# Interface edits in a minibinder against a MarR family regulator

The target was a MarR family DNA-binding transcriptional regulator from Alphaproteobacteria.

Target sequence: MGFDHATRRTYLDMMARISARWLRLFENDPDLYSTAYWDLLTTLWAAGGPMRKTEALAAMSAVKSPHTAGKYLDCAVARGYVQETGNPADARSKLVQLSPWLKQRLDAFFDDAVNDMVATADLVRDRRDDSEGEDAA

Starting binder sequence: DEDNEEELFKMTKEELIEKFKRKANKLEKVIDENAKTAPEILIQRSRFILDLYKFLYEQLKKSDKVKEALFTYLLRKRISIDIFEN

Backbone model:
Amino acid sequence: MGFDHATRRTYLDMMARISARWLRLFENDPDLYSTAYWDLLTTLWAAGGPMRKTEALAAMSAVKSPHTAGKYLDCAVARGYVQETGNPADARSKLVQLSPWLKQRLDAFFDDAVNDMVATADLVRDRRDDSEGEDAA
Amino acid sequence: DEDNEEELFKMTKEELIEKFKRKANKLEKVIDENAKTAPEILIQRSRFILDLYKFLYEQLKKSDKVKEALFTYLLRKRISIDIFEN
Repeated sequence: MGFDHATRRTYLDMMARISARWLRLFENDPDLYSTAYWDLLTTLWAAGGPMRKTEALAAMSAVKSPHTAGKYLDCAVARGYVQETGNPADARSKLVQLSPWLKQRLDAFFDDAVNDMVATADLVRDRRDDSEGEDAA
Repeated sequence: DEDNEEELFKMTKEELIEKFKRKANKLEKVIDENAKTAPEILIQRSRFILDLYKFLYEQLKKSDKVKEALFTYLLRKRISIDIFEN
């Protein structure tokens, strides 16, 4: 049995709150309104440290062209969200990671997102308990 | 024609409302026609997608923040797809 419309709405409202928090991290700058930045920056955050530039480019699954993925990464570097460094283990490759400033903000963002998800799950669970208690089906 | 993110961000508010209203109407008809014969999981997925279209359409009608509404729609779609497949 699937979820009813009210339950799906509750989930989608949570996603809208998460989306708004994401956009506020970037001061609601429309130049950054692309899911490519979501893919890039959350992948770097999950890595917890430097990763190969080629791997970061591949994380932008919504972007089909490596050239275009490179433009998004270059923009993130130019704006100070991402730092690019040489790779001590391989001089031909580059490493990328979140700037310390953005890492701190994404730590807080994910804390808020997880708290919202838990609260939303409790609300959905309470709605199911009420429906099962009715057993009027 | 497809939901290419870059193309969607170039569209006007009115173009987007018309586009997603048409997508919602078409999908609702497909759901109604196949509700008795299609696997339940495919119907559930289609209803979720229909909800995404309607939420975008309704938000666009209420707000001048078009790019924010589009980003929210795209993010919802990106993050939520796997919920129905499990």

All structures and binding effects were computed rather than measured, and may be mistaken.

## F71L+L75R+R76S+I79L

Relative to the starting design, which served as the template, F71L+L75R+R76S+I79L made the predicted interaction far weaker. On binder helix 4, Phe71 had packed against target Trp22, Leu23 and Tyr33, Leu75 and Ile79 against target Trp38, and Arg76 against target Leu12 and Met15. The mutant could not be placed reliably. A charge at position 75 may have suited this largely nonpolar surface poorly.

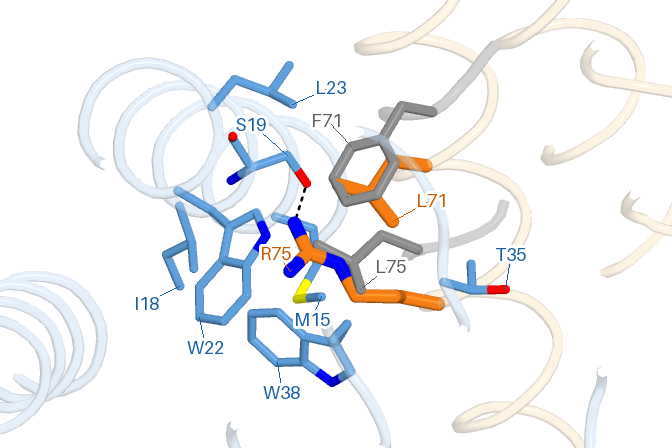
F71L and L75R near target Met15, Trp22, Leu23 and Trp38, with old side chains in gray, new ones in orange and target residues in blue. Dashes in these pictures mark polar contacts in a single prediction; the text follows the consensus of the predictions, so the two can differ.

## Q44V+T72M+R78N

Q44V+T72M+R78N was predicted to be strongly destabilizing for binding. Binder Gln44 had touched target Gly2, Thr72 had hydrogen-bonded to target Ser19, and Arg78 had formed a salt bridge with target Asp39. No dependable pose emerged, but methionine lacks a hydroxyl and asparagine a charge, so both polar pairings were probably compromised.

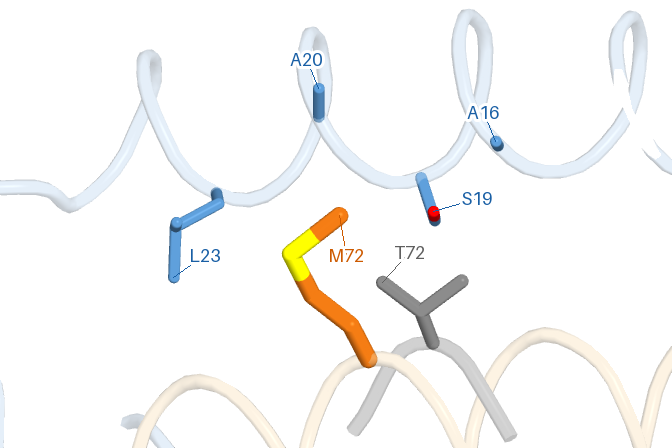
T72M beside target Ala16, Ser19, Ala20 and Leu23.

## F55L+F71L+I83A

F55L+F71L+I83A seemed to hurt modelled binding severely. Binder Leu55 kept target Leu12 but no longer reached Arg9, Leu71 lost target Trp22 and Thr35, and Ala83 still touched target Tyr11. The salt bridge from binder Asp51 to target Arg8 also disappeared. Every edit reduced side-chain size, suggesting that the interface was less well filled.

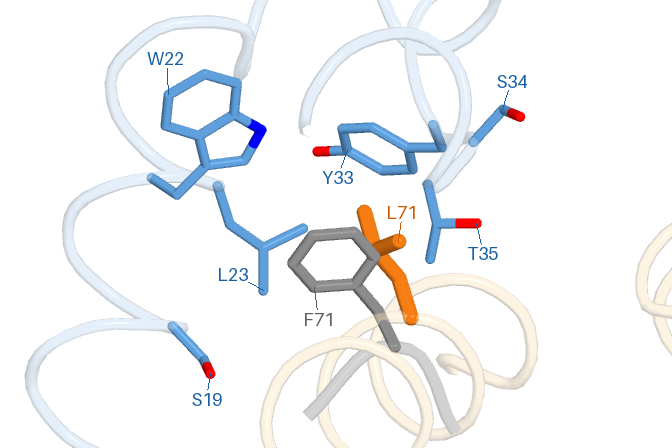
F71L among target Trp22, Leu23, Tyr33, Ser34 and Thr35.

## F9I+R47Y+L75F

Against the target, the F9I+R47Y+L75F mutant was predicted to perform worse than the template. Binder Ile9 lost the packing on target Tyr33, and Tyr47, replacing an arginine that had grazed target Arg8, found no lasting partner. Binder Phe75 added target Met15 to its contacts, but the pose shifted and helix 3 lost interactions with target Arg8, Tyr11 and Leu12. The larger ring may have displaced the binder, although its effect was not isolated.

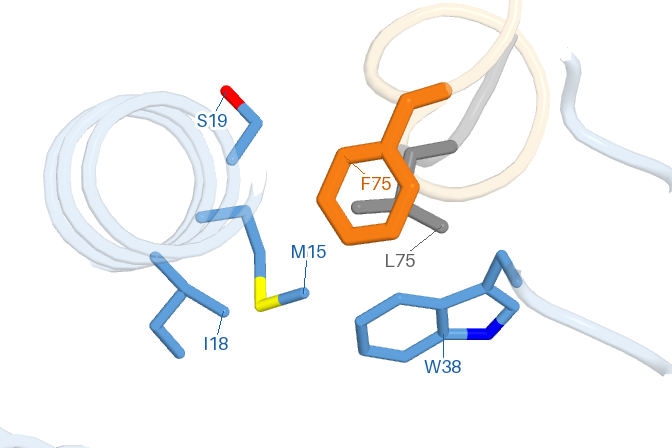
L75F near target Met15, Ile18, Ser19 and Trp38.

## L52F+E68Q+I83S

The L52F+E68Q+I83S form performed worse than the template in the predictions. Binder Phe52 retained target Leu12, and Gln68 touched target Ala20 as well as Leu23. The small, polar Ser83 gave up target Tyr11, and binder Thr72 lost its packing on target Ala16 and Ser19. These losses apparently outweighed gains that included a salt bridge from binder Glu58 to target Arg9.

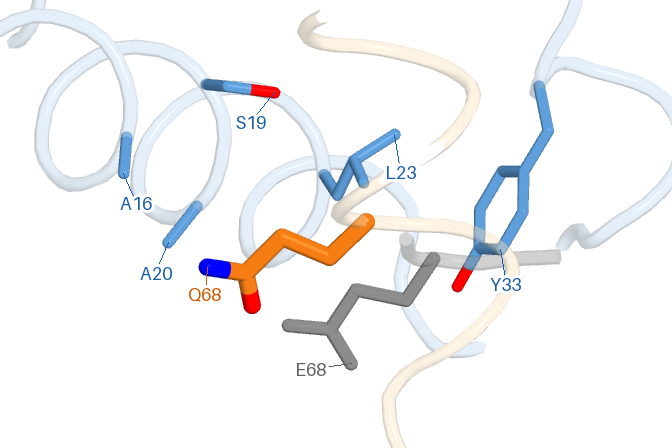
E68Q near target Ala20, Leu23 and Tyr33.

## E5H+F9V+E40Y+K67Y

Under E5H+F9V+E40Y+K67Y, the predicted affinity moved sharply downward. Binder Glu5 had hydrogen-bonded to target Ser34 and Thr35, Phe9 and Lys67 had packed on target Tyr33, and Glu40 had only brushed the target's N-terminus. The mutant's position was uncertain, so a weakened hold on target Tyr33 through Thr35 could only be inferred.

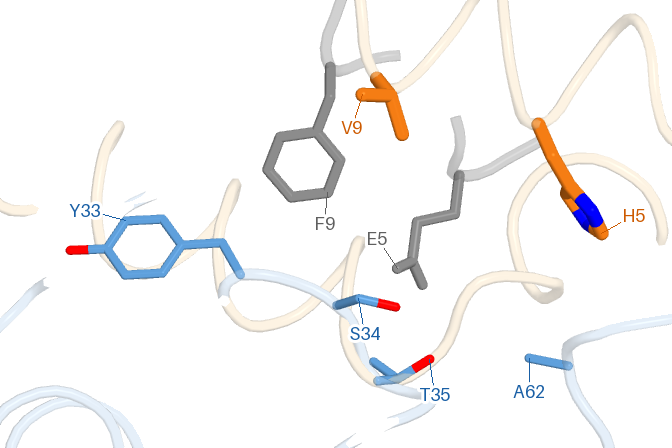
E5H and F9V laid onto the template's pose, near target Tyr33, Ser34 and Thr35.

## F55Y+K67R+L75F+R76H

Relative to the template, F55Y+K67R+L75F+R76H made the computed interaction much weaker. Binder Tyr55 gained a hydrogen bond to target Asp13, and Arg67 kept target Tyr33. Binder Phe75 exchanged target Ser19 for Met15, which binder Ile79 ceased to touch, while His76 lacked the arginine's bond to the target Leu12 backbone. Adjacent rings may have disturbed helix 4 packing, but the contacts did not clearly explain so large a decline.

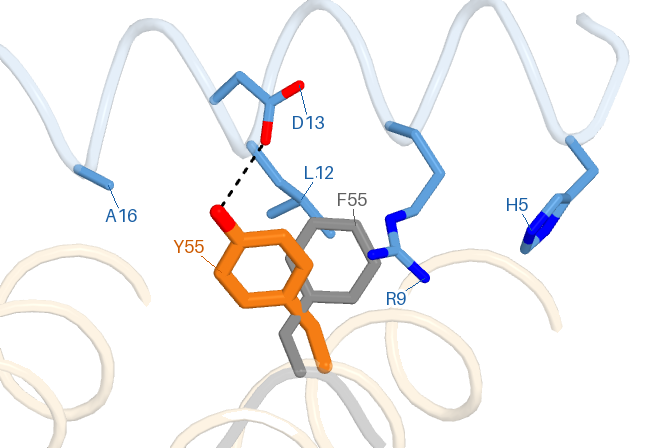
F55Y beside target Arg9, Leu12 and Asp13.

## E5V+E40Q+Q44M+F48A

E5V+E40Q+Q44M+F48A was computed to be highly destabilizing for binding, and yielded no trustworthy pose. Binder positions 40 and 44 had lain by the target's N-terminus. Valine could not reproduce the hydrogen bonds from binder Glu5 to target Ser34 and Thr35, and alanine removed the Phe48 ring that had covered target Tyr11 and Leu12. Either loss could have contributed.

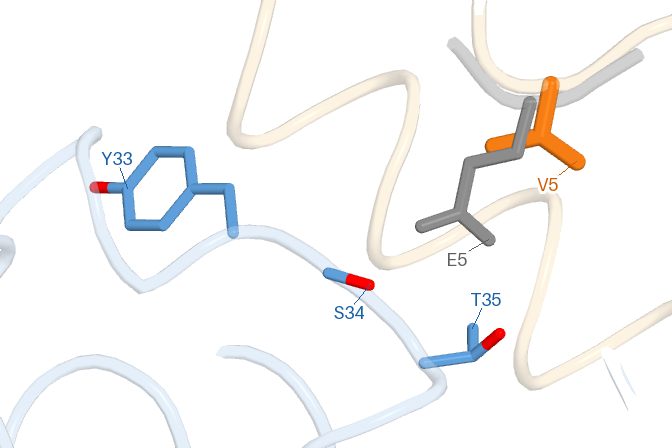
E5V laid onto the template's pose, beside target Tyr33, Ser34 and Thr35.

## E5I+L75A+R78P

E5I+L75A+R78P appeared to harm predicted binding greatly. The edits removed the binder carboxylate facing target Ser34 and Thr35, most of the side chain on target Trp38, and the charge paired with target Asp39. Proline may also have distorted helix 4. No convincing complex was obtained, and these effects could not be separated.

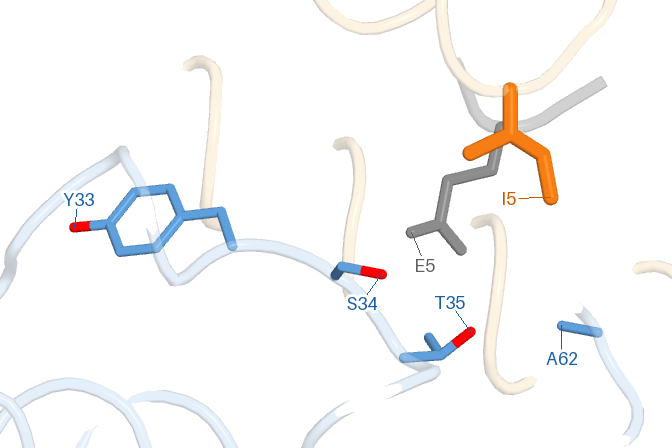
E5I placed on the template's pose, near target Ser34, Thr35 and Ala62.

## K26E+K65N+R76T

Against the target, the K26E+K65N+R76T mutant was predicted to perform far better than the template. Binder Thr76 kept target Met15 but gave up the arginine's contacts with target Leu12. Binder Asn65 only grazed target Tyr33, and position 26 remained out of contact. On helix 3, Leu52 lost target Leu12, but Phe48 gained target Arg8, Phe55 gained target Ala16, and Glu58 formed a salt bridge with target Arg9.

A compact residue at 76 may have let helix 3 settle differently. Each edit also removed positive charge, possibly easing approach to the target's arginines. None could be credited alone, and all three were carried forward in the new template.

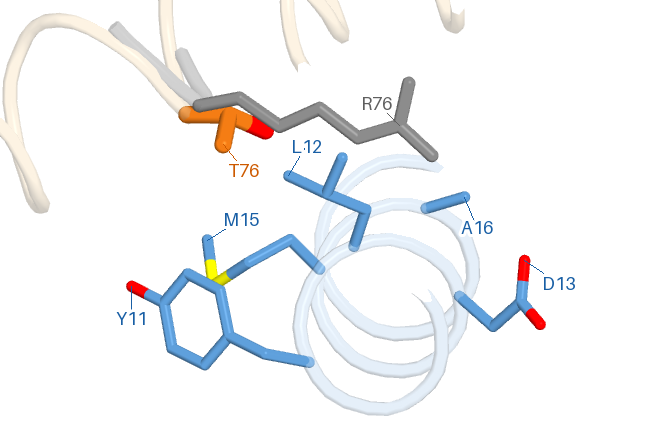
R76T beside target Tyr11, Leu12, Met15 and Ala16.

## E40F+E58L+F71P

The E40F+E58L+F71P form fared far worse than the new template in modelled binding. Binder Glu40 had been marginal, but Glu58 had paired with target Arg9, and Phe71 had lain among target Trp22, Leu23 and Tyr33. The pose was unresolved. Loss of the charge and ring, together with a proline inside helix 4, offered a plausible explanation.

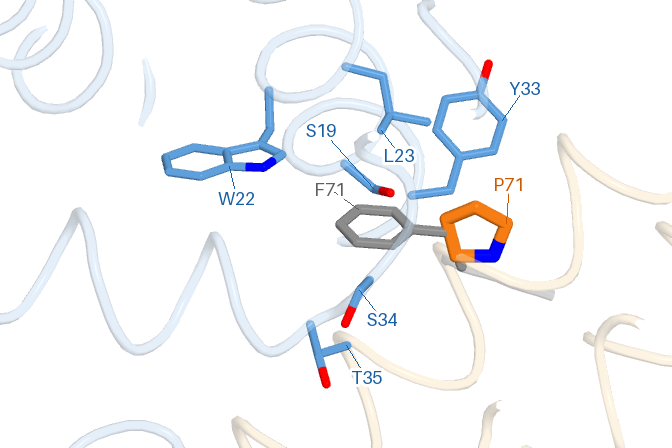
F71P laid onto the template's pose, among target Trp22, Leu23 and Tyr33.

## Q44V+F71I+R78H

Under Q44V+F71I+R78H, the expected affinity fell below that of the template. Binder Val44 touched target Arg8 instead of Gly2, and Ile71 failed to reach target Trp22 and Thr35. Binder His78 replaced the salt bridge to target Asp39 with a hydrogen bond, and Thr72 lost its bond to target Ser19. Histidine, being shorter and mostly uncharged, was probably only a partial substitute for arginine.

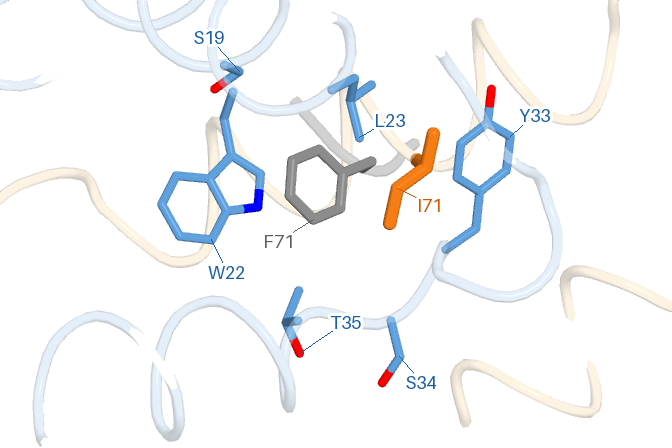
F71I among target Trp22, Leu23, Tyr33, Ser34 and Thr35.

## F9E+D51G+F55L+F71K

Relative to the template, F9E+D51G+F55L+F71K made the predicted interaction far weaker. Charged residues replaced both binder rings on target Tyr33, and glycine removed the Asp51 links to target His5 and Arg8. The binder adopted a different pose, with Leu55 against target Thr42, Trp45, Ala46 and Phe110, suggesting that it no longer complemented the original site.

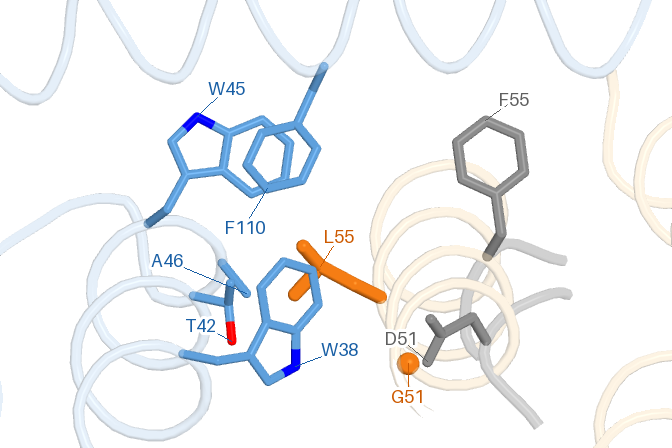
F55L and D51G near target Trp38, Thr42, Trp45 and Phe110, with the template laid onto the mutant's pose.

## I41E+Q44D+F71M+I81K

I41E+Q44D+F71M+I81K was predicted to be stabilizing for binding. Binder Asp44 added a hydrogen bond to the target Gly2 backbone, while positions 41 and 81 made no persistent target contact before or after. Binder Met71 kept target Leu23, Tyr33 and Ser34 but lost Trp22 and Thr35. Elsewhere, binder Leu75 gained target Trp22, Arg47 gained target Arg8, and Ile83 gained target Tyr11, although Phe48 lost target Leu12 and Glu68 lost target Leu23.

Flexible methionine may have fitted more readily than leucine or isoleucine, but all three touched the same target residues, so the benefit could equally have come from the other edits. This mutant became the template.

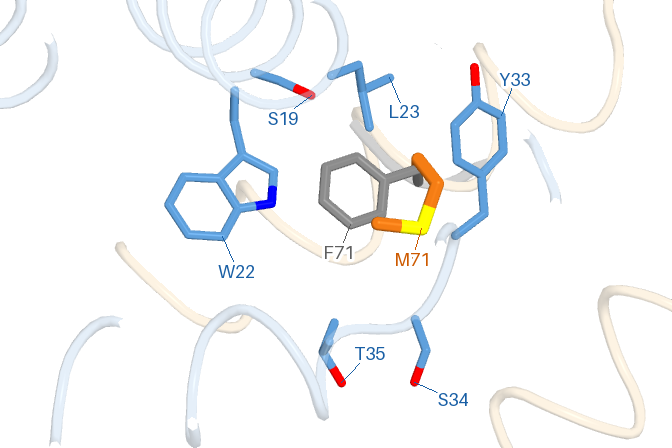
F71M among target Trp22, Leu23, Tyr33, Ser34 and Thr35.

## D51L+L52I+F55I

D51L+L52I+F55I seemed to hurt computed binding relative to the updated template. Binder Leu51 packed on target His5, Arg8 and Leu12 but lacked the aspartate's hydrogen bond and salt bridge. Binder Ile52 engaged target Leu12 more fully, whereas Ile55 lost target Ala16. Nonpolar packing apparently did not make up the difference, even with binder Asp44 now paired to target Arg8.

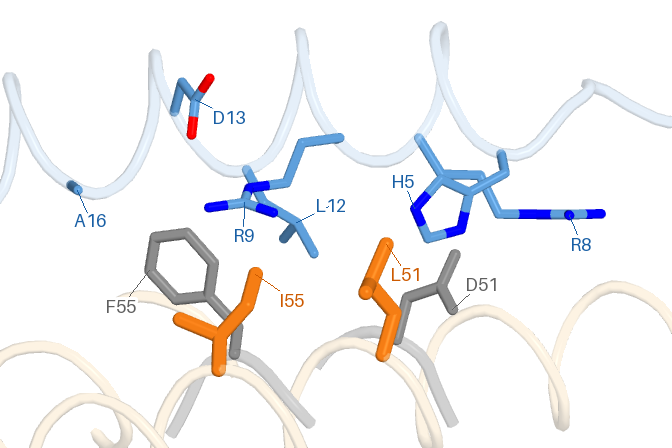
D51L and F55I near target His5, Arg8, Arg9, Leu12 and Ala16.

## E6A+E68K+R78P

Against the target, the E6A+E68K+R78P mutant was predicted to perform far worse than the template. Both binder glutamates had been peripheral; Ala6 made no lasting contact, and Lys68 packed on target Ala16 and Ala20. Binder Pro78 lost target Thr35 and the salt bridge to target Asp39, while Met71 left target Tyr33. The missing charge pair and strain in helix 4 were likely contributors.

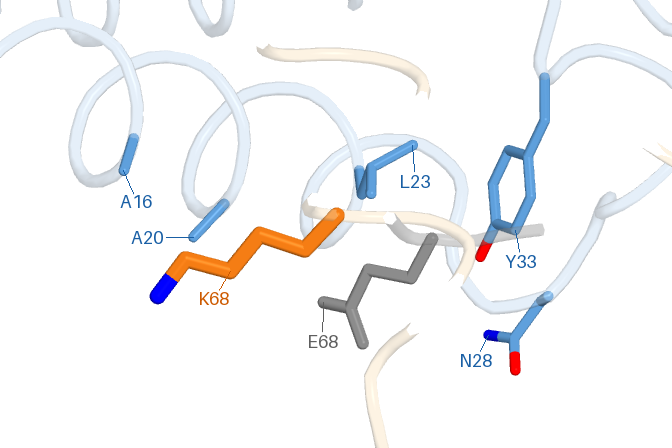
E68K near target Ala16, Ala20, Leu23, Asn28 and Tyr33.

## E40K+R47I+F48L+M71E

The E40K+R47I+F48L+M71E form performed far worse than the template in the predictions. Binder Lys40 lost a faint contact with the target's N-terminus, Ile47 touched target His5 instead of Arg8, and Leu48 lost target Phe3 and Tyr11. Binder Glu71 retained only target Tyr33, and Glu5 lost bonds to target Ser34 and the Thr35 backbone. Reduced aromatic packing and a carboxylate in a largely nonpolar site may both have been costly.

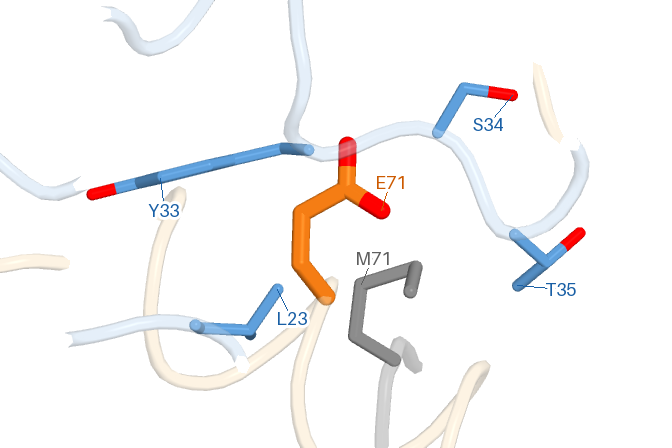
M71E near target Leu23, Tyr33, Ser34 and Thr35.

## Final design and target preferences

The best design carried K26E+K65N+R76T and I41E+Q44D+F71M+I81K, and was predicted to bind far better than the starting binder, with a confidently modelled interface.

Final binder sequence: DEDNEEELFKMTKEELIEKFKRKANELEKVIDENAKTAPEELIDRSRFILDLYKFLYEQLKKSDNVKEALMTYLLTKRISKDIFEN

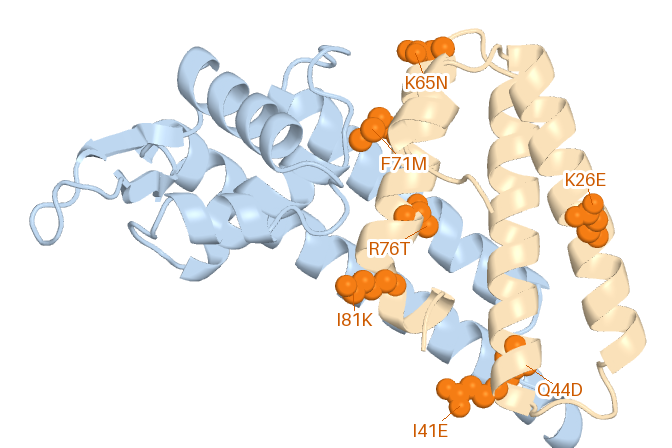
The final complex, with the target in pale blue, the binder in pale orange and side chains differing from the start as orange spheres.

The predictions favored a nonpolar core on binder helices 3 and 4. It comprised aromatic Phe48 and Phe55 along the target's N-terminal helix, methionine or phenylalanine at 71 against target Leu23 and Tyr33, aliphatic Leu75 and Ile79 on target Trp38, compact Thr76 on target Met15, and Ile83 on target Tyr11.

Around this core they favored matched polar partners: binder Asp51 and Glu58 for target Arg8 and Arg9, Arg78 for target Asp39, Asp44 for the target Gly2 backbone, and the Thr72 and Ser80 hydroxyls for target Ser19 and Tyr11. From binder helix 1, Glu5 and Phe9 held target Tyr33 through Thr35.

The predictions disfavored mutants with proline in helix 4, charged or branched residues at 71, smaller side chains at 48, 55 or 83, or replacements of binder Glu5, Phe9, Asp51, Leu75 or Arg78. Because every mutant combined several edits, each preference for a single position remained an inference.